Substitutions at the Interface Between a Helical Minibinder and an Nbr1 FW Domain

The target is the Nbr1 FW domain-containing protein from Corallococcus. Its binding site poses two chemical problems at once. One part is a greasy helix near the start of the chain, rich in methionine, leucine and phenylalanine, which calls for nonpolar partners. The other is a mixed surface of strands and loops, where acidic side chains and exposed backbone lie close to aromatic rings. A binder has to satisfy both. The structures and every effect on binding given here are a prediction model's plausible estimates; nothing has been measured.

Target sequence: MRKQMAVLAAVLFSSVVGCGAESDTDPNDALSLETYSQPIAGDCSDYVSDVNYLDYSNVTKGTTITKKWKIKNCGTTNWTTSYQVVKESGSAGFCTSFTLTSGMSAGSTAEIWATCNVPNTAGQYSANFKVADYNGTKFGDAFWVIVNAQ

The starting binder is a 91-residue bundle of helices. Helices 1, 4 and 5 face the target's greasy helix, while helices 2 and 3 and the loop between them face the strands and loops.

Starting binder sequence: DFFERLFEMLEKDPETFVRMMKKVLRKMDSFSPLMYDFPDLLHEIEGSDDPEEMFEKFLRLLVKMKQEEPQAFQQFMRLMMQLYAEEMAKQ

The two are predicted to dock like this:
Amino acid sequence: MRKQMAVLAAVLFSSVVGCGAESDTDPNDALSLETYSQPIAGDCSDYVSDVNYLDYSNVTKGTTITKKWKIKNCGTTNWTTSYQVVKESGSAGFCTSFTLTSGMSAGSTAEIWATCNVPNTAGQYSANFKVADYNGTKFGDAFWVIVNAQ
Amino acid sequence: DFFERLFEMLEKDPETFVRMMKKVLRKMDSFSPLMYDFPDLLHEIEGSDDPEEMFEKFLRLLVKMKQEEPQAFQQFMRLMMQLYAEEMAKQ
């Protein structure tokens, strides 16, 4: 490994912050029991694959695309139509949060899709999503769309 | 040592390196602004034949994350070590 990489790796292992990351703690996760933010027990979502618009696909600016993913309900809860797909981050105006068209049974795999309006300016656009329960509490894997508009 | 093993993975099997790193990104608690640079780099890795240059860029992004978002960095490192171990167990 080159000298530059060895220096960078040494910086990454430098624990000036202290390794408080180990563990700890705790039973004191009671402070993180803000009931409004904890996922429902048994909620689990796995990203499986992209169905279309692979990362960095070219798209025509000013058009609407339908981005599809294959997602698995890896948990023990059935997702109802009050479950949501929440945009966590990404380009303003490109895609928005949406509700599921139908529920997903525990253990099933299905396609989920978003309608995204591609802005009328050439450039790269992205949006990152997670599934959320009826209270808006996000859980599971993130999944995203990244396109180059031309 | 761990970064040497990661470099070997990038060099010998860049497709697996990229797939594993995308899994790390998907499992992060939140998608911070710094993490927008990682998908771009992973895309660049897919088109590159210079693994040393690519890995140096990767380490520089990690250093930036450690400096600017240390909590995200700690989670990223933990997930990366866990998923690397899971990937090696399949081999």
């Amino acid at each position: 490994m080159r000298k530059q990489m060895a220096v960078l790796a040494a910086v990454l292992f430098s624990s000036v912050v202290g390794c408080g990351a180990e563990s700890d703690t705790d039973p004191n996760d009671a402070l993180s029991l803000e009931t409004y933010s904890q996922p429902i027990a048994g909620d689990c979502s796995d990203y499986v694959s992209d169905v279309n618009y692979l990362d960095y696909s070219n798209v025509t600016k000013g058009t609407t695309i339908t981005k599809k993913w294959k997602i698995k309900n890896c948990g023990t809860t059935n997702w109802t139509t009050s479950y949501q797909v929440v945009k966590e981050s990404g380009s303003a105006g490109f895609c928005t949060s949406f509700t599921l068209t139908s529920g997903m049974s525990a253990g099933s795999t299905a396609e989920i899709w978003a309608t995204c309006n591609v802005p009328n300016t050439a450039g790269q656009y992205s949006a990152n999503f997670k599934v959320a329960d009826y209270n808006g509490t996000k859980f599971g894997d993130a999944f995203w769309v990244i396109v180059n508009a031309q | 040592d761990f970064f040497e093993r990661l470099f070997e993975m990038l060099e010998k099997d860049p497709e697996t390196f990229v797939r594993m790193m995308k899994k790390v990104l998907r499992k992060m608690d939140s998608f911070s602004p710094l993490m927008y640079d990682f998908p771009d780099l992973l895309h660049e890795i897919e088109g590159s034949d210079d693994p040393e240059e690519m890995f140096e860029k990767f380490l520089r992004l990690l250093v930036k994350m450690k400096q600017e978002e240390p909590q995200a960095f700690q989670q990223f490192m933990r997930l990366m070590m866990q998923l690397y171990a899971e990937e090696m167990a399949k081999q």

Each step is compared with the template, meaning the best design so far.

1. Problem: H43 sits on helix 3 of the binder and packs against the target's Y56, a loop tyrosine. The substitution is H43→I, which trades a polar aromatic ring for a branched nonpolar chain. Choose one label for its predicted effect on binding: beneficial, detrimental or neutral.
Solution: Detrimental, and by a large margin in the prediction, so the template stays. I43 still packs on Y56 and also reaches D55, but the backbone hydrogen bond from the binder's P39 to Y56 disappears. A likely reason is that a greasy side chain is a poor neighbor for the acidic D55.

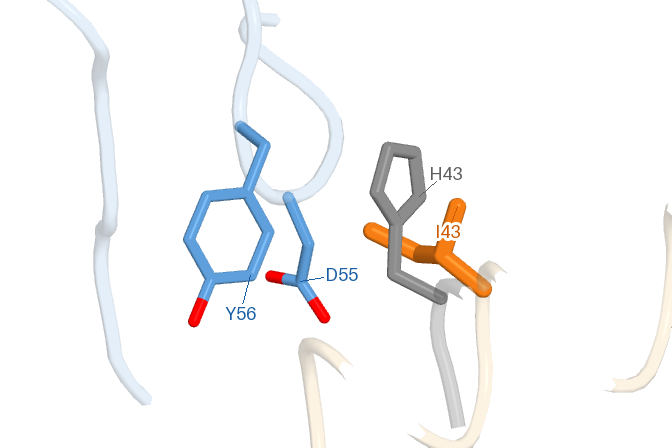
Close-up of H43→I with target residues D55 and Y56; the old side chain is gray, the new one orange and the target blue. Each close-up shows one of several predicted models, with close polar atoms joined by dashes; some don't hold up in repeat predictions, and the text doesn't count them.

2. Problem: R26, on helix 2, packs on the target's Y47, D141, A142 and W144, and its backbone hydrogen-bonds with that of A142. The substitution is R26→F. With this variant, is the binder predicted to become less sticky toward the target?
Solution: Yes, far less sticky, and the template is kept. The model finds no dependable placement for F26, so there are no new contacts to read. Phenylalanine probably fails here because it has no positive charge to offer D141.

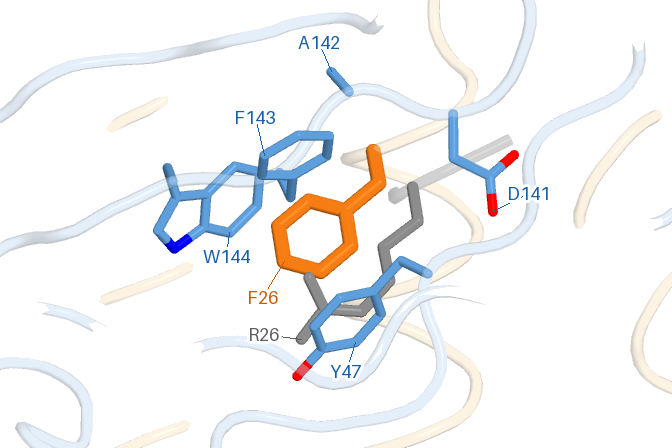
Close-up of R26→F with target residues Y47, D141, A142, F143 and W144.

3. Problem: Q74 lies on helix 5 and has no lasting contact with the target. The substitution is Q74→I, polar to nonpolar. Identify its impact on predicted binding strength.
Solution: Predicted binding strength is about unchanged, and the template stays as it was. I74 makes no lasting contact either, which probably explains why the swap matters so little.

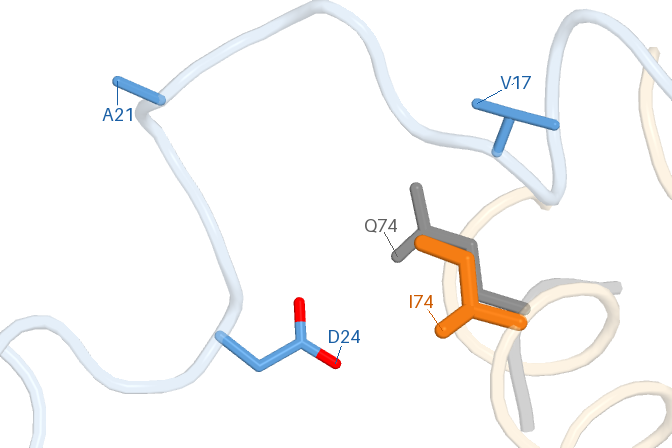
Close-up of Q74→I with target residues V17, A21 and D24.

4. Problem: F31 is in the loop between helices 2 and 3, where its ring packs on the target's N128. The substitution is F31→M, which keeps a nonpolar side chain but gives up the ring. Does it give the target a stronger predicted partner than the template?
Solution: No, a far weaker one by prediction, and the template stands. M31 has no reliable modelled position. The loss of the aromatic ring may be what hurts, since the side chain is still nonpolar.

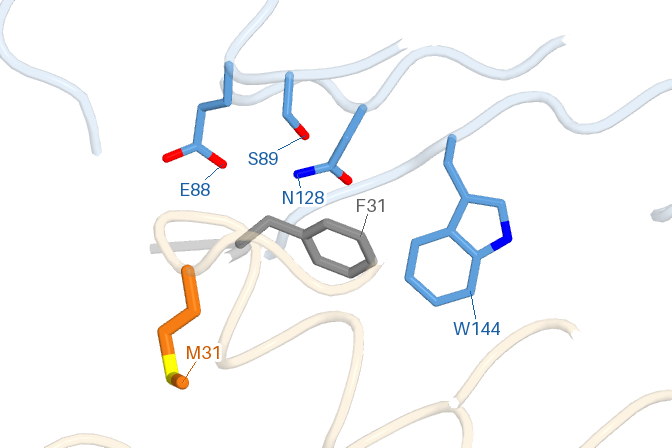
Close-up of F31→M, with the variant laid onto the earlier design's pose, and target residues E88, S89, N128 and W144.

5. Problem: Back at R26, with its packing on Y47, D141, A142 and W144, the substitution is now R26→K, which keeps the positive charge. Rank the variant against the template: which is predicted to bind the target more strongly?
Solution: The template, by a wide margin, so it is retained. K26 keeps the backbone hydrogen bond with A142 and still packs on Y47 and W144, but it no longer packs on D141 or A142. Charge alone seems not to be enough; arginine's larger head group probably matters too.

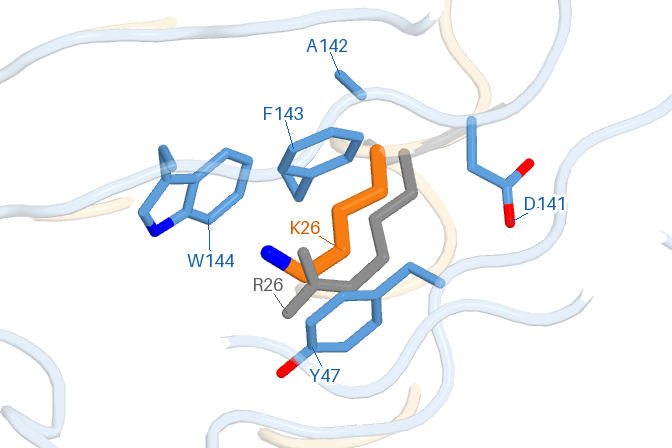
Close-up of R26→K with target residues Y47, D141, A142, F143 and W144.

6. Problem: K27, next along helix 2, forms a salt bridge with the target's D141. The substitution is K27→V, which removes the charge. Does it weaken predicted binding?
Solution: Yes, it does, and severely; the template is unchanged. No trustworthy pose emerges for V27. The plain inference is that valine cannot pair with the acid at D141.

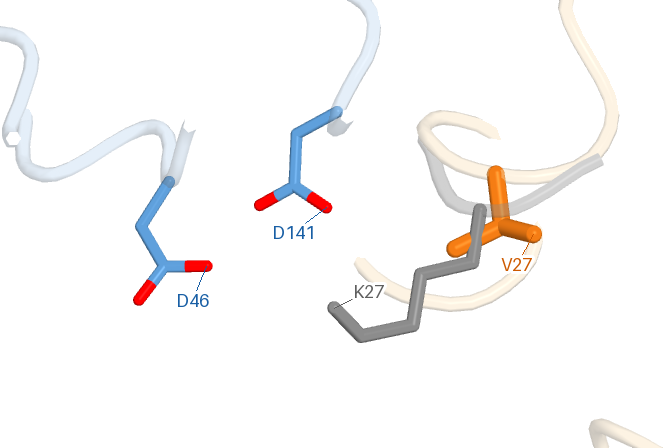
Close-up of K27→V, with the variant laid onto the earlier design's pose, and target residues D46 and D141.

7. Problem: F3, on helix 1, packs among A9, L12 and F13 of the target's greasy helix. The substitution is F3→D, a large ring exchanged for a small acid. Choose one label for its predicted effect: beneficial, detrimental or neutral.
Solution: Detrimental, again by a large predicted margin, so the template remains. The modelled placement of D3 cannot be relied on. A charged side chain is probably costly among nonpolar neighbors.

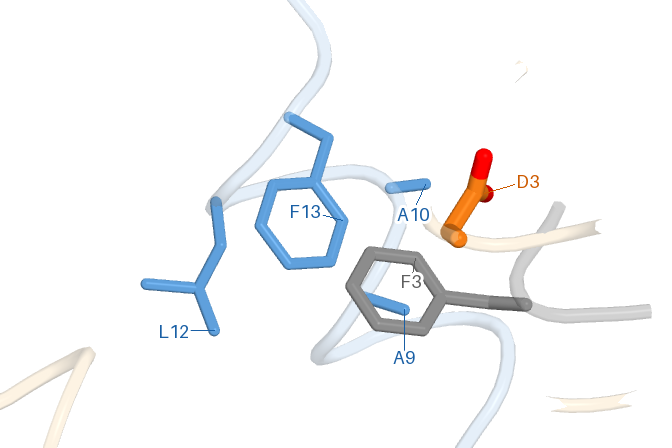
Close-up of F3→D with target residues A9, A10, L12 and F13.

8. Problem: F55, on helix 4, packs on the target's M1 and M5. The substitution is F55→M, nonpolar for nonpolar. Is the variant predicted to be less sticky toward the target?
Solution: Yes, much less sticky, and the template carries on. The model settles on no convincing position for M55. Losing the ring is the obvious chemical change, but the contacts do not explain why the predicted drop is so large.

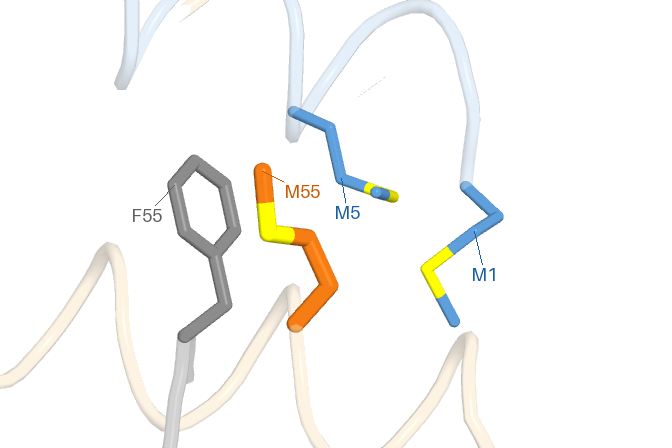
Close-up of F55→M with target residues M1 and M5.

9. Problem: The loop residue F31, packed on N128, comes up again. The substitution is F31→Y, which keeps the ring and adds a hydroxyl. Identify its impact on predicted binding strength.
Solution: Predicted binding strength increases, and Y31 is carried forward into a new template. Oddly, Y31 shows no lasting contact with the target, so the contacts do not account for the gain. A ring with a polar edge may simply suit this polar neighborhood.

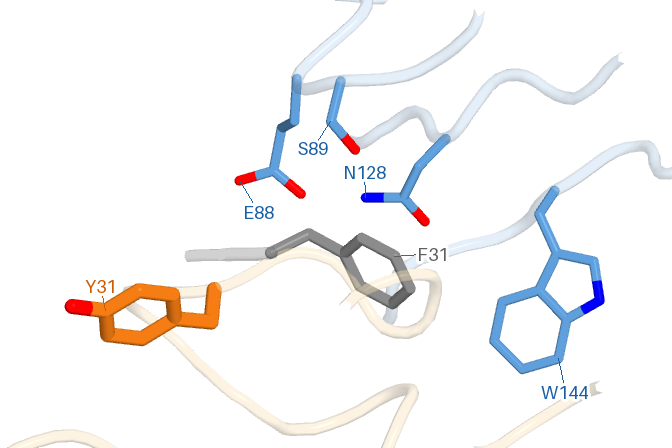
Close-up of F31→Y with target residues E88, S89, N128 and W144.

10. Problem: In the new template, R26 packs as before on Y47, D141, A142 and W144, and its side chain now also hydrogen-bonds to the backbone of A142. The substitution is R26→M, long but uncharged. Is the variant a stronger predicted partner for the target than the template?
Solution: No, a far weaker one in the prediction, so the template holds. M26 keeps its packing on Y47, A142 and W144, but loses D141 and the side-chain hydrogen bond. Nonpolar reach probably cannot replace arginine's charge and polarity.

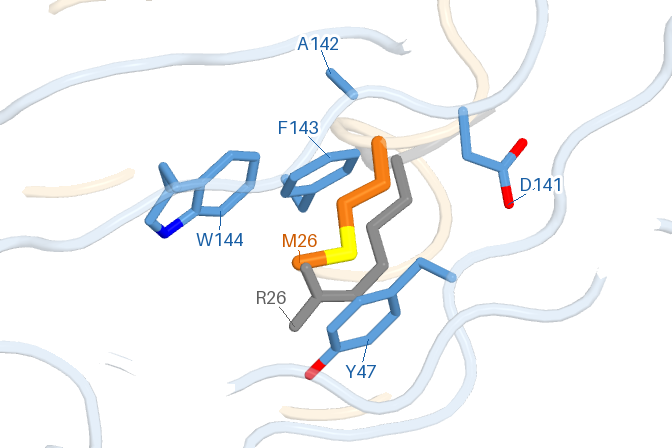
Close-up of R26→M with target residues Y47, D141, A142, F143 and W144.

11. Problem: E52, on helix 4, forms a salt bridge with the target's R2 and packs on R2 and M5. The substitution is E52→K, which reverses the charge. Rank the two: which is predicted to bind more strongly?
Solution: The template is predicted to bind more strongly, and it is kept. K52 still packs on M5 but loses R2. Two positive charges facing each other likely repel.

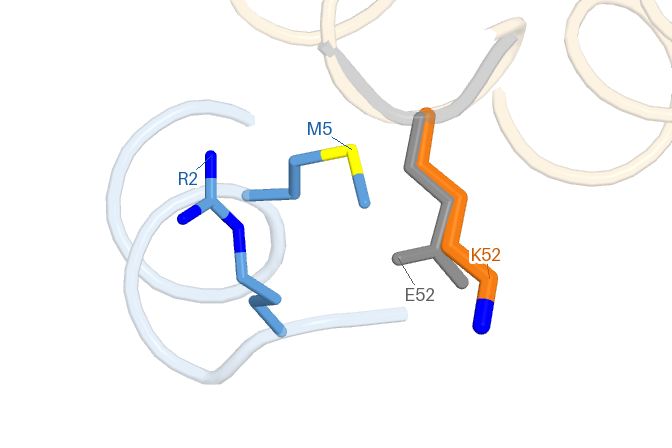
Close-up of E52→K with target residues R2 and M5.

12. Problem: F7, on helix 1, makes only marginal contact with the target's M1. The substitution is F7→Q, aromatic to polar. Does it weaken predicted binding?
Solution: Yes, it does, and the template stays. Q7 just grazes M5. The binder's E56 and V63 gain packing on M5 and L8, yet this does not rescue the prediction. A polar side chain is probably a poorer match for this methionine-rich patch.

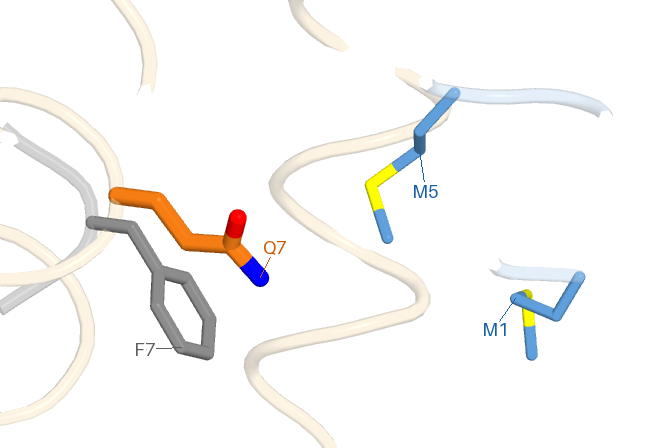
Close-up of F7→Q with target residues M1 and M5.

13. Problem: P39, on helix 3, packs on the target's I146, and its backbone hydrogen-bonds to Y56. The substitution is P39→L, a longer and more flexible nonpolar side chain. Choose one label for its predicted effect: beneficial, detrimental or neutral.
Solution: Beneficial, with a large predicted gain, so L39 joins Y31 in the template. L39 keeps the bond to Y56 and the packing on I146, and adds W144. Elsewhere, R26 gains a hydrogen bond to Y47, Y31 now packs on E88, and M35 packs on N128. Leucine's extra nonpolar reach is the likely reason.

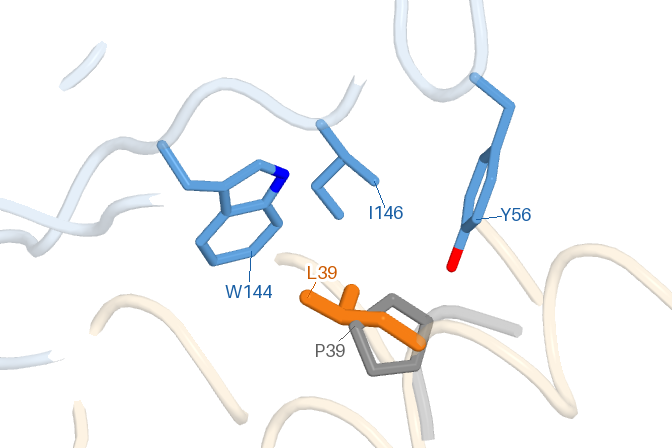
Close-up of P39→L with target residues Y56, W144 and I146.

14. Problem: R26 now hydrogen-bonds to Y47 and to the backbone of A142, and packs on Y47, D141 and W144. The substitution R26→F is tried again in this changed setting. Does the binder become less sticky toward the target, by prediction?
Solution: Yes, far less sticky, and the template is untouched. F26 again has no dependable pose. As before, phenylalanine probably cannot supply the charge and hydrogen bonds that arginine brings.

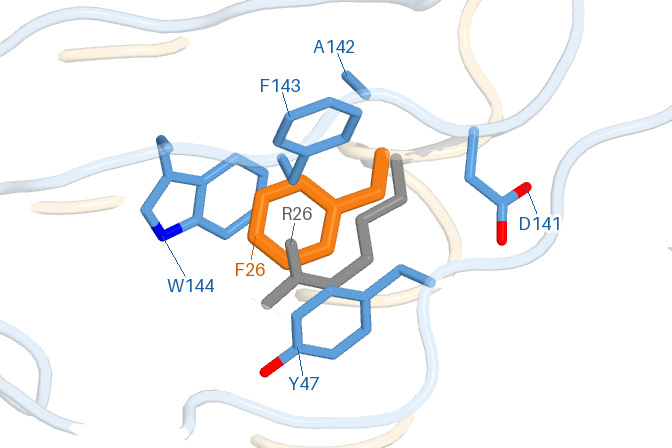
Close-up of R26→F, with the variant laid onto the earlier design's pose, and target residues Y47, D141, A142, F143 and W144.

15. Problem: Y36, on helix 3, hydrogen-bonds to S89 and N128, including the backbone of N128, and packs on G90 and S126. The substitution is Y36→L, which removes both ring and hydroxyl. Identify its impact on predicted binding strength.
Solution: Predicted binding strength is about the same, so the template is not replaced. L36 only brushes Q124, S126 and I146. Meanwhile M35 packs on W144 and F55 on M1, and this new nonpolar contact may offset the lost hydrogen bonds.

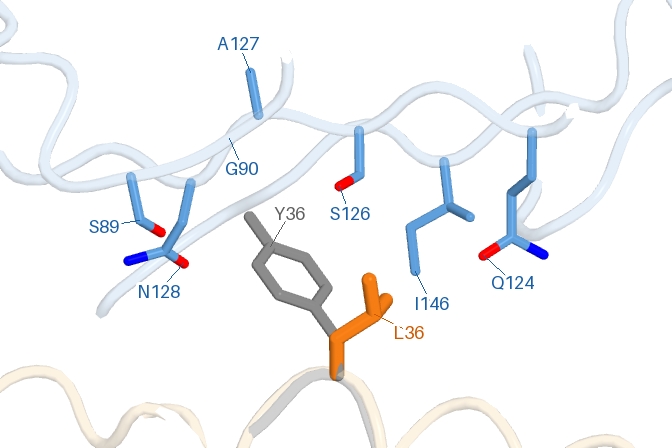
Close-up of Y36→L with target residues S89, G90, Q124, S126, A127, N128 and I146.

16. Problem: E53, on helix 4, has no lasting contact with the target. The substitution is E53→H, which removes an acid. Does it give the target a stronger predicted partner than the template?
Solution: No, a roughly equivalent one, and the template stays. H53 makes no lasting contact either, which fits the flat result.

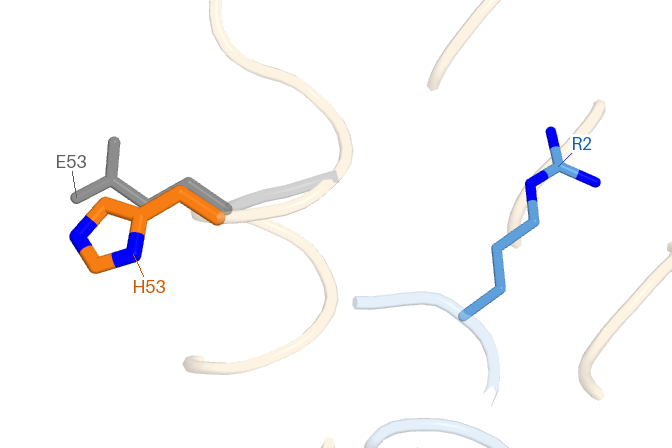
Close-up of E53→H with target residue R2.

The best design overall is the starting binder with F31→Y and P39→L, and it is predicted to bind far better than the start.

Final binder sequence: DFFERLFEMLEKDPETFVRMMKKVLRKMDSYSPLMYDFLDLLHEIEGSDDPEEMFEKFLRLLVKMKQEEPQAFQQFMRLMMQLYAEEMAKQ

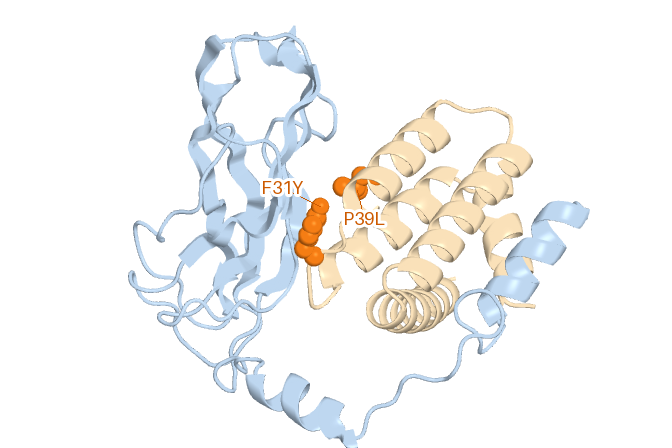
The whole final complex, with the target pale blue, the binder pale orange and the side chains that differ from the start as orange spheres.

What this target wants from a binder

The predictions favor a binder that treats the two parts of the site differently. Against the strands and loops, position 26 wants arginine: lysine, methionine and phenylalanine all fare far worse, so neither charge nor nonpolar bulk seems sufficient alone. Position 27 wants a positive charge for D141, and valine is one to avoid. Position 39 favors leucine over proline, for nonpolar reach toward W144 and I146. Position 31 favors an aromatic ring, with tyrosine ahead of phenylalanine and methionine far behind, though the contacts leave the reason open. Histidine is preferred to isoleucine at position 43, beside Y56. Position 36 is tolerant: leucine does about as well as tyrosine despite losing hydrogen bonds.

Against the greasy helix, the predictions favor phenylalanine at positions 3, 55 and, less strongly, 7. An acid at 3, methionine at 55 and glutamine at 7 are best avoided. At position 52, an acid suits R2 and a lysine does not. Positions 53 and 74 lie outside the lasting contacts, and the changes tried there alter little.